Client: How does an antibody grip a largely helical surface that mixes acidic and basic side chains with exposed tryptophans? The target is the PhnA protein from unclassified Deltaproteobacteria, possibly just one domain of it.

Target sequence: MARGLDRHRERLEALSLLGKNLTRRAGAKCELCEGTVGKVAALEIPPLPEEPEIERCALLCESCHRVVDGGRLSPDDLRFLETSAWSDLPVVQVMSVRLLRRLAEDSVHWASSLLDSLYLSPEVEEWLKAK

Starting Fv: VH: EVQLVQSGAEVKKPGASVKVSCKASGYTFTSYSMYWVRQAPGQGLEWIGEIFPLVGIANFNEKFKSRATLTVDTSTSTAYLELSSLRSEDTAVYYCARPGPDTYWGQGTLVTVSS VL: DIQMTQSPSSLSASVGDRVTITCKASQNVGNTLAWFQQKPGKAPKGLIRSGSTLQSGVPSRFSGSGSGTDFTLTISSLQPEDFATYYCQQSQYSPYTFGQGTKVEIK

This is the structural model for those sequences.
């Protein structure tokens, strides 16, 4: 119990140290919608590695964080996926494909069409298979 | 300021083709889809299709798929609709529109198809 | 194709009236429903997206509600500039179909 809290604290500290480098990579923008309005924060994109890795983190605005965490989708607000799904950053493509798949489950046609056009690297495919 | 400026009116004979342009300004052209919509005289609005400018992928209303071509030129921020094998019932005002947080429309292009 | 049926097809109203226009989809379209205003000889103008989100610069007397199959556009106090034809459009299923329009005329 106490040992689990100590490791949790250590992970949060490691994430904080990555935050400066992550903000620099992101240009202080949301890495999903590229928005600059409001606060952005780092989020680890599952599955979580043993130690935090910048390649598996994204800088996200509050609204993108909410949808990535399973929040309700509004298809008209998510048209930026038409751009982010083609990102050369694997973490951005993974988030985009996960969101597109959820939209396609709701029968949103433009999301299904986009998914049919994407080619995914082996790295991204392996990431998407994992939970 | 977002603007969509379309090419001028066209008069065509049945069987010909027409190509309508839509030049965009005031936003990042490759970040938003472009719709094409038409309106026959005295009639409602009909969606023709959309194009994703970043990769040039188009989705069509099946009614038009065999006759319509949607393209973009990202260097000039211009979208194009080409409609072939024109019929008199293709007489309409053709609009481009950019969906997004706010939707913007071009001024329309009248295409008249008559013998 | 998803059929979008507007009611009424036309109506006459006076300045200051509350106007309600309905749009019914033949299938569930979630909240992917937009409303447009069109005046004679002009391009359509966006009013509402996502069922209820007002577009920039649209007066607050316009409001949208509904989800799924039943949607409503309301003008709380009709102004002289609001006499126009109104269209709904769904963008859940291709083709992204419009309603047949509702003409709002001066009484």
């Amino acid at each position: 119990m106490a040992r689990g809290l100590d490791r949790h604290r250590e992970r949060l500290e490691a994430l904080s140290l990555l935050g400066k480098n992550l903000t620099r990579r992101a240009g202080a923008k949301c890495e999903l919608c590229e928005g600059t309005v409001g606060k952005v924060a780092a989020l680890e994109i599952p599955p979580l590695p043993e130690e935090p890795e910048i390649e598996r983190c994204a800088l996200l605005c509050e609204s993108c964080h909410r949808v990535v965490d399973g929040g309700r989708l509004s298809p008209d607000d998510l048209r930026f996926l038409e751009t982010s799904a083609w990102s050369d950053l694997p973490v951005v493509q993974v988030m985009s494909v996960r969101l597109l798949r959820r939209l396609a489950e709701d029968s949103v046609h433009w999301a299904s069409s986009l998914l049919d056009s994407l080619y995914l690297s082996p790295e991204v495919e392996e990431w998407l298979k994992a939970k | 300021e977002v603007q969509l400026v379309q090419s001028g009116a066209e008069v065509k004979k049945p069987g010909a083709s027409v190509k309508v342009s839509c030049k965009a300004s005031g936003y990042t052209f490759t970040s938003y889809s472009m719709y094409w919509v038409r309106q026959a005289p005295g009639q409602g609005l009909e969606w023709i299709g959309e194009i994703f400018p970043l990769v040039g992928i188009a989705n069509f209303n099946e009614k038009f798929k065999s006759r319509a071509t949607l393209t973009v030129d990202t260097s000039t921020s211009t979208a194009y609709l080409e409609l072939s094998s024109l019929r008199s019932e293709d007489t309409a005002v053709y609009y481009c529109a950019r969906p997004g947080p706010d939707t913007y429309w071009g001024q329309g292009t009248l295409v008249t198809v008559s013998s | 194709d998803i059929q979008m049926t507007q009611s009424p097809s036309s109506l006459s109203a006076s300045v200051g009236d509350r106007v309600t226009i309905t749009c019914k989809a033949s299938q569930n379209v979630g909240n992917t429903l937009a409303w447009f205003q069109q005046k004679p000889g002009k391009a359509p103008k966006g009013l509402i997206r996502s069922g209820s989100t007002l577009q920039s610069g649209v007066p607050s007397r316009f409001s949208g509600s509904g989800s799924g199959t039943d949607f409503t556009l309301t003008i709380s106090s009709l102004q002289p500039e609001d006499f126009a034809t109104y269209y709904c459009q769904q963008s859940q299923y291709s083709p992204y179909t419009f309603g047949q329009g509702t003409k709002v005329e001066i009484k």

Consultant: It has to complement the charges while covering the nonpolar patches. All structures and binding effects here are computed, and none is measured. Numbering runs sequentially along each chain, and the parent sequence means the best design so far.

Client: What does light-chain p.Ser94Asn do?

Consultant: It is predicted to boost binding and enters the parent sequence. Serine in CDR-L3 only rests against target His109, while asparagine keeps that contact and adds a hydrogen bond, probably through its amide's longer reach. Light-chain Ser50 and Gln92 also gain contacts with target Ser74 and Ser107, respectively.

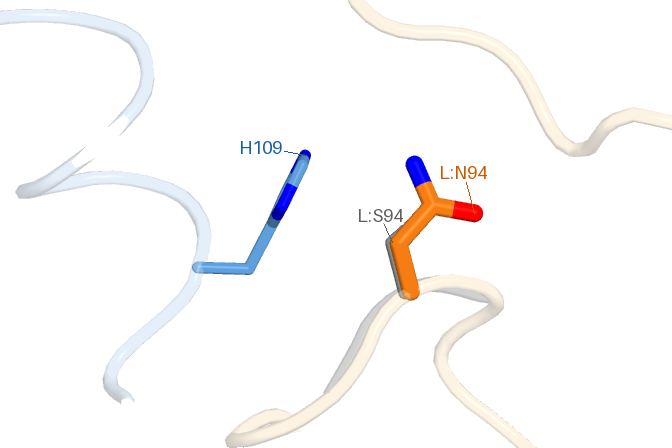
Light-chain p.Ser94Asn beside target His109, with the old side chain gray, the new orange and target residues blue. Throughout, dashed lines are the polar contacts of just the one model drawn; some don't hold up in repeat predictions, and the text doesn't count them.

Client: And heavy-chain p.Thr30His + p.Glu50Gln?

Consultant: This mutant is far less likely to bind, by the model, and has no reliable placement. In the parent sequence, Thr30's backbone hydrogen-bonds to target Thr83, and Glu50 forms a salt bridge with target Arg79. Neutralizing Glu50 is a plausible cause, though the replacements cannot be separated.

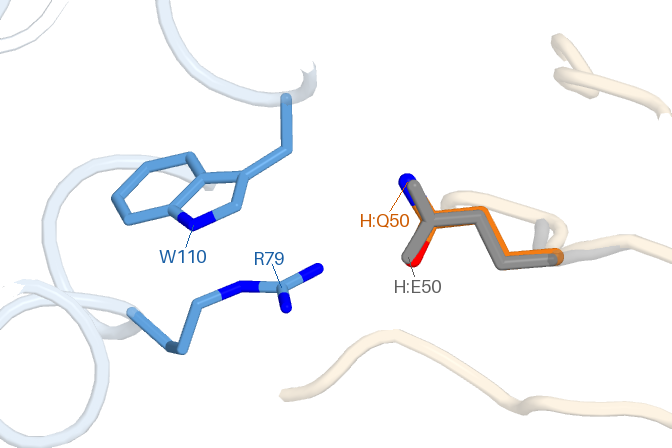
Heavy-chain p.Glu50Gln overlaid on the parent pose, with target Arg79 and Trp110.

Client: What about heavy-chain p.Phe52Thr + light-chain p.Asn31His?

Consultant: The pair is expected to hurt. Phe52 in CDR-H2 lies against target Glu82 and Leu114, whereas threonine only grazes Glu82, and heavy-chain Ser33 loses its backbone bond to that glutamate. His31 exchanges faint contacts for a hydrogen bond to target Arg72. Lost nonpolar bulk may outweigh that gain.

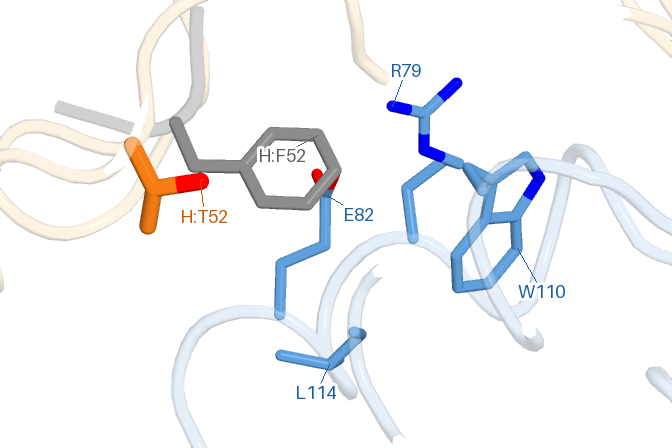
Heavy-chain p.Phe52Thr with target Arg79, Glu82, Trp110 and Leu114.

Client: How does heavy-chain p.Tyr32Ile fare?

Consultant: It is expected to be a much stronger binder and becomes the parent sequence. The CDR-H1 tyrosine hardly reaches target Glu82, but isoleucine sits against target Arg79, and heavy-chain Phe52 now meets target Trp110. Arginine has a nonpolar stem, which a compact branched side chain may fit better.

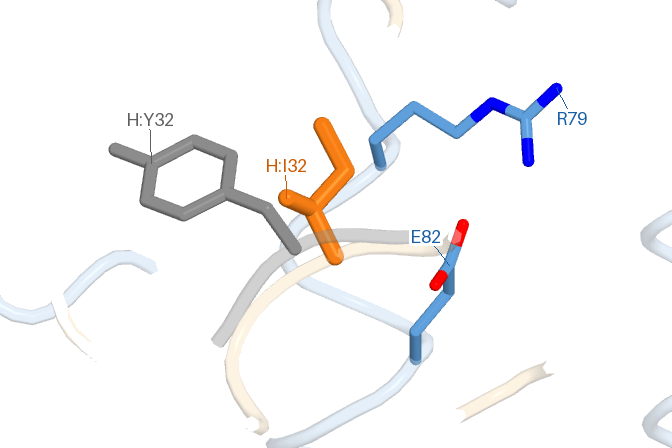
Heavy-chain p.Tyr32Ile with target Arg79 and Glu82.

Client: What happens with heavy-chain p.Ser31Gly + p.Asn59Gly?

Consultant: Together they are predicted to diminish binding. Position 31 swaps glancing contacts for a backbone hydrogen bond to target Thr83, but position 59 loses its bond to target Ser113. That loss could be responsible, as could glycine's added flexibility.

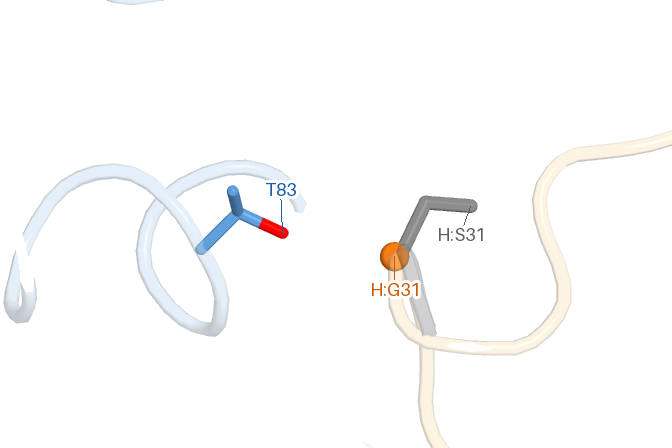
Heavy-chain p.Ser31Gly with target Thr83.

Client: And heavy-chain p.Ser33Arg?

Consultant: It is expected to hurt badly. Serine hydrogen-bonds to target Arg79 and, through its backbone, Glu82. Arginine gains a salt bridge with Glu82 and contact with Trp110, but brings positive charge near Arg79. Heavy-chain Ile32 and Phe52 both lose packing, suggesting crowding as well as repulsion.

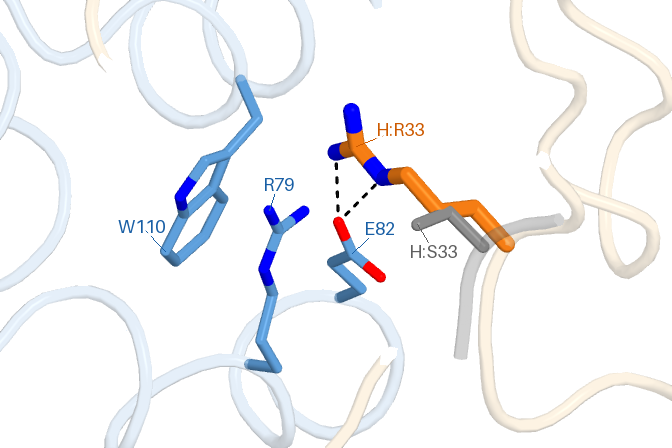
Heavy-chain p.Ser33Arg with target Arg79, Glu82 and Trp110.

Client: What of heavy-chain p.Ile57Phe + light-chain p.Tyr96Arg?

Consultant: The mutant is expected to be a far weaker binder, and its position on the target is uncertain. Ile57 only skims target Ser117, while Tyr96 rests on target His109. Replacing that ring with a cation near target Arg79 may be costly, but the bulkier phenylalanine could also contribute.

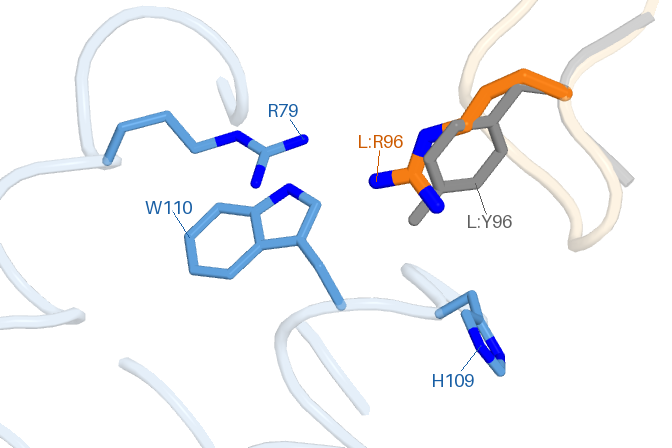
Light-chain p.Tyr96Arg overlaid on the parent pose, with target Arg79, His109 and Trp110.

Client: How about heavy-chain p.Phe52Ile?

Consultant: Predicted binding is about the same, so phenylalanine stays. Its ring covers target Glu82, Trp110, Ser113 and Leu114, while isoleucine retains only Glu82. New contacts, including heavy-chain Ile57 against target Trp86, may compensate. The earlier threonine mutant's decline therefore cannot simply be blamed on losing the ring.

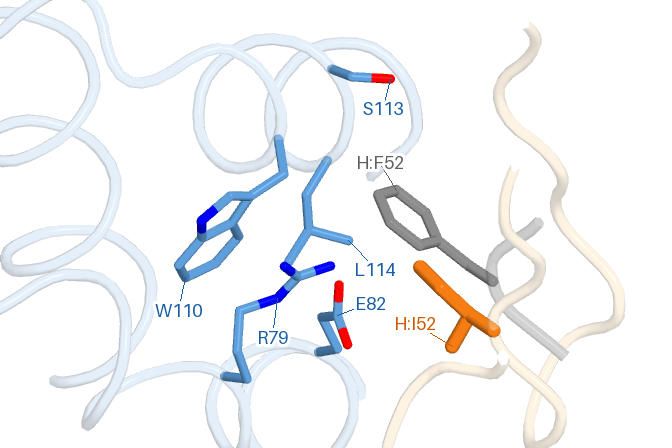
Heavy-chain p.Phe52Ile with target Arg79, Glu82, Trp110, Ser113 and Leu114.

Client: And light-chain p.Arg49Leu?

Consultant: It is expected neither to help nor to hurt, and is not kept. This framework arginine forms a salt bridge with target Asp77, whereas leucine leans on Asp76. The bridge seems dispensable, perhaps because water competes for both charges.

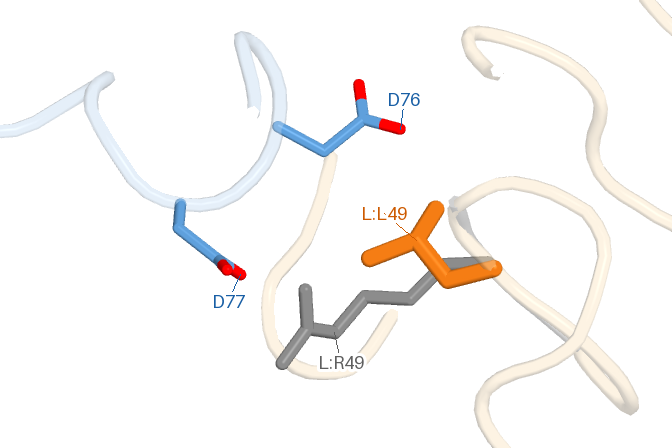
Light-chain p.Arg49Leu with target Asp76 and Asp77.

Client: What do heavy-chain p.Pro101Ile + p.Asp102Glu do?

Consultant: They are expected to help, and both join the parent sequence. Neither original CDR-H3 residue contacts the target consistently. Ile101 now reaches target Asp77, Glu102 still makes no lasting contact, and light-chain Ser50 loses a backbone bond to target Asp76. New packing or an altered loop shape could explain the gain.

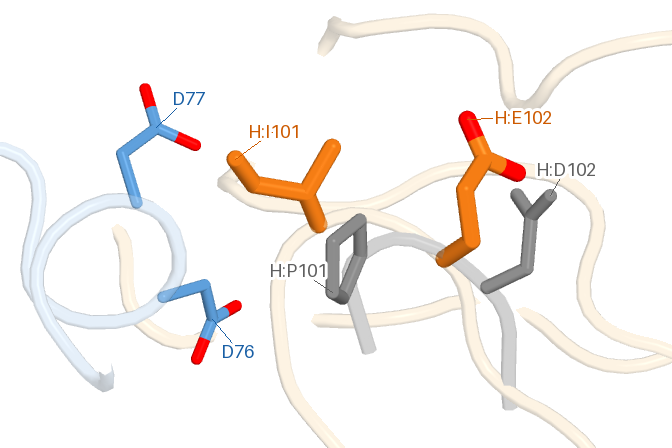
Heavy-chain p.Pro101Ile + p.Asp102Glu with target Asp76 and Asp77.

Client: And heavy-chain p.Pro53Thr + p.Gly100Ala?

Consultant: This mutant is more likely to bind, by the model, so both are carried forward. Position 53 has no consistent target contact either way. Gly100 only brushes target Asp76 and Arg79, while alanine fits against both, and light-chain Ser50 gains hydrogen bonds to Asp76. The methyl group plausibly fills a gap, although its effect is not isolated.

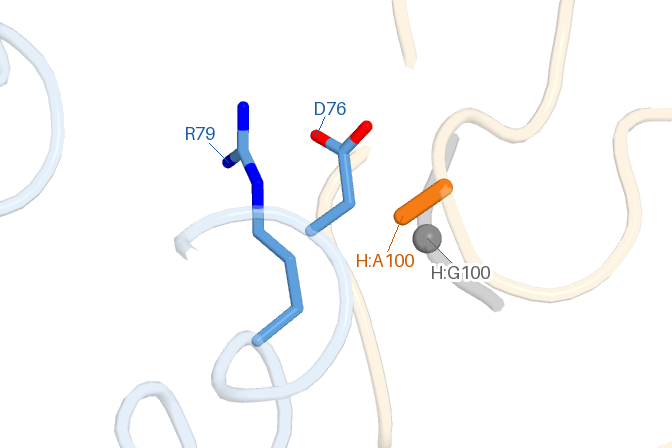
Heavy-chain p.Gly100Ala with target Asp76 and Arg79.

Client: What about heavy-chain p.Asn59Tyr?

Consultant: Predicted binding hardly moves, and asparagine remains. Tyrosine trades the hydrogen bond to target Ser113 for packing against His109, Trp110 and Ser113. Meanwhile heavy-chain Tyr35 loses its bond to target Arg79, and heavy-chain Phe52 leaves Trp110. Gains and losses appear to cancel.

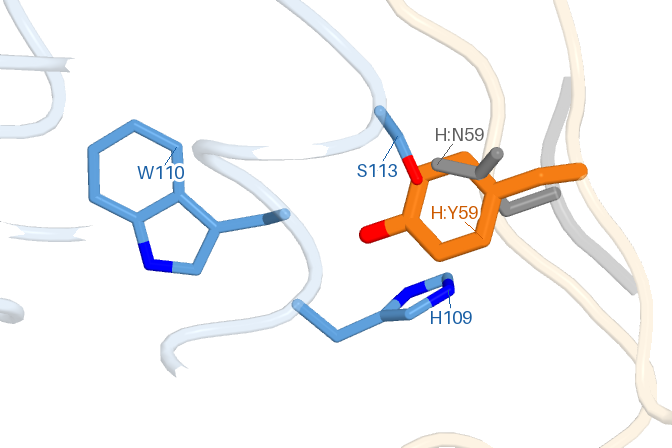
Heavy-chain p.Asn59Tyr with target His109, Trp110 and Ser113.

Client: And heavy-chain p.Ser33Ala?

Consultant: It is about as likely to bind, by the model, so serine stays. Alanine gives up the side-chain hydrogen bonds to target Arg79 and Glu82 but keeps the backbone bond to Glu82. Given the arginine result, small size seems more important here than the hydroxyl.

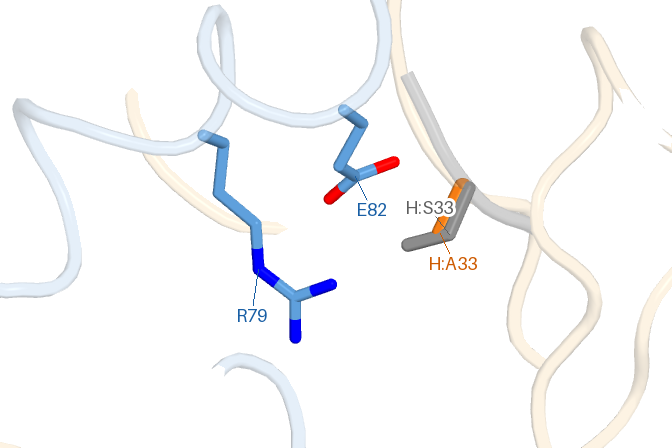
Heavy-chain p.Ser33Ala with target Arg79 and Glu82.

Client: How do heavy-chain p.Ile101Met + light-chain p.Tyr93Ser fare?

Consultant: No real change in binding is expected, and neither is adopted. Ile101 by now only grazes target Asp76, as does methionine. Ser93 gives up tyrosine's packing against target Ser107 and just brushes His109, while light-chain Gln92 also leaves Ser107. These contacts seem to contribute little.

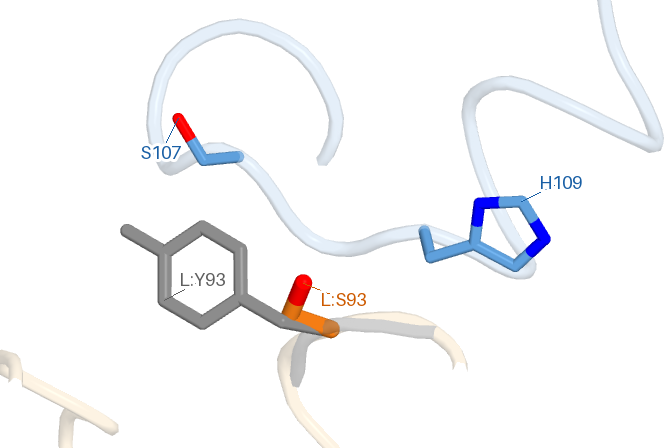
Light-chain p.Tyr93Ser with target Ser107 and His109.

Client: What about heavy-chain p.Ser33Leu + light-chain p.Thr32Tyr?

Consultant: They are predicted to diminish binding sharply, leaving no dependable model of the complex. Both enlarge small contact residues: Ser33 bonds to target Arg79 and Glu82, and Thr32 lies against target Pro75. Crowding at position 33 would fit the arginine and alanine results, but tyrosine may also clash.

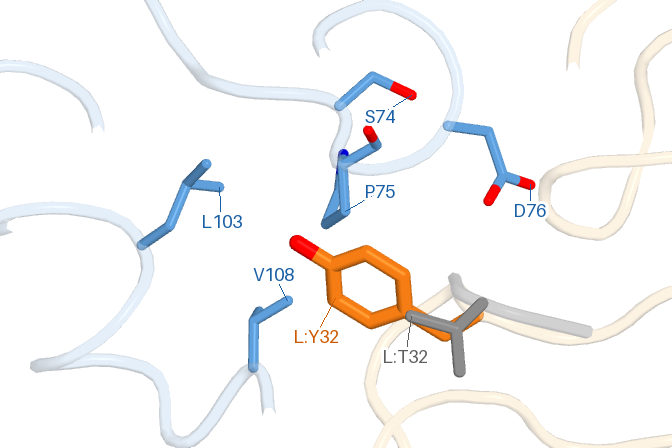
Light-chain p.Thr32Tyr overlaid on the parent pose, with target Ser74, Pro75, Asp76, Leu103 and Val108.

Client: And light-chain p.Asn94Gln?

Consultant: It is expected to be a comparable binder, so asparagine is retained. Glutamine still packs against target His109, with the hydrogen bond now coming from the backbone. Both amides cover more surface than serine, so packing may matter alongside bonding.

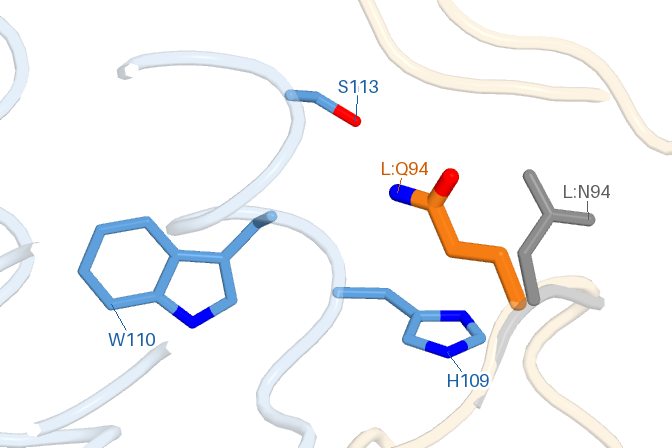
Light-chain p.Asn94Gln with target His109, Trp110 and Ser113.

Client: What does light-chain p.Thr32Val do?

Consultant: Predicted binding stays level, and threonine remains. The similarly shaped valine also rests against target Pro75, suggesting the CDR-L1 hydroxyl is unnecessary. Light-chain Ser50 loses its hydrogen bonds to target Asp76 at no evident cost.

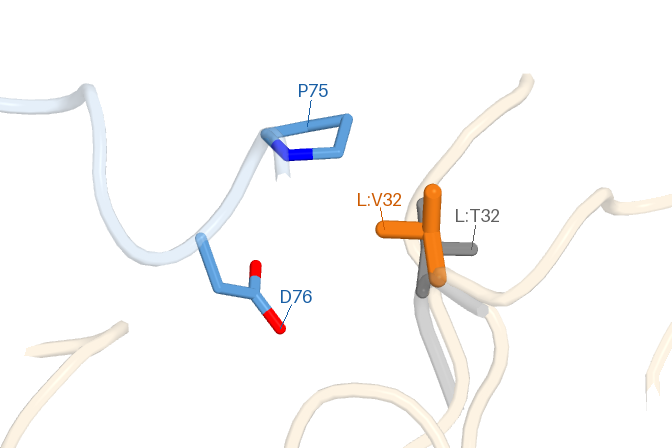
Light-chain p.Thr32Val with target Pro75 and Asp76.

Client: Which design comes out best overall?

Consultant: The one carrying heavy-chain p.Tyr32Ile + p.Pro53Thr + p.Gly100Ala + p.Pro101Ile + p.Asp102Glu and light-chain p.Ser94Asn. It is expected to be a much stronger binder than the starting Fv, and its interface is modelled with confidence.

Final Fv: VH: EVQLVQSGAEVKKPGASVKVSCKASGYTFTSISMYWVRQAPGQGLEWIGEIFTLVGIANFNEKFKSRATLTVDTSTSTAYLELSSLRSEDTAVYYCARPAIETYWGQGTLVTVSS VL: DIQMTQSPSSLSASVGDRVTITCKASQNVGNTLAWFQQKPGKAPKGLIRSGSTLQSGVPSRFSGSGSGTDFTLTISSLQPEDFATYYCQQSQYNPYTFGQGTKVEIK

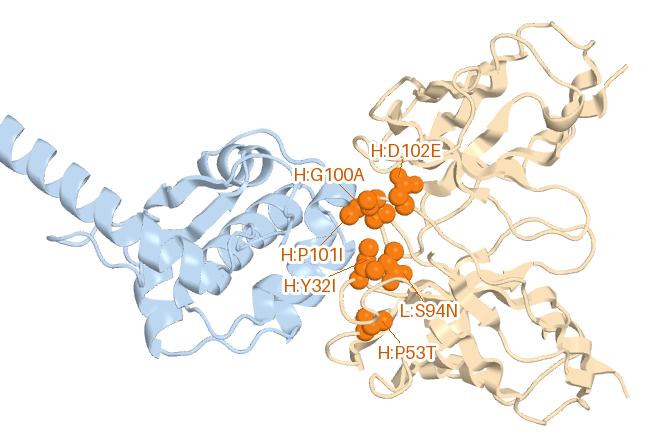
The final complex, with the target pale blue, the binder pale orange and changed side chains as orange spheres.

Client: So what does this target want from a binder?

Consultant: The predictions favor surrounding target Arg79 with compact nonpolar residues at heavy-chain 32 and 100, an acid at 50, a hydrogen-bonding tyrosine at 35 and a small side chain at 33, whose backbone reaches target Glu82. Heavy-chain 52 suits a sizeable hydrophobic residue, with Leu54 and Val55 covering target Trp86 and asparagine or tyrosine at 59 meeting target Ser113.

In the light chain, they favor asparagine or glutamine at 94 against target His109, supported by Gln92 and Tyr96, and threonine or valine at 32 against target Pro75. They argue most clearly against arginine at heavy-chain 33. On the weaker evidence of paired replacements, they also discourage other bulk there, neutralizing heavy-chain Glu50, stripping heavy-chain 59 to glycine and placing a cation at light-chain 96.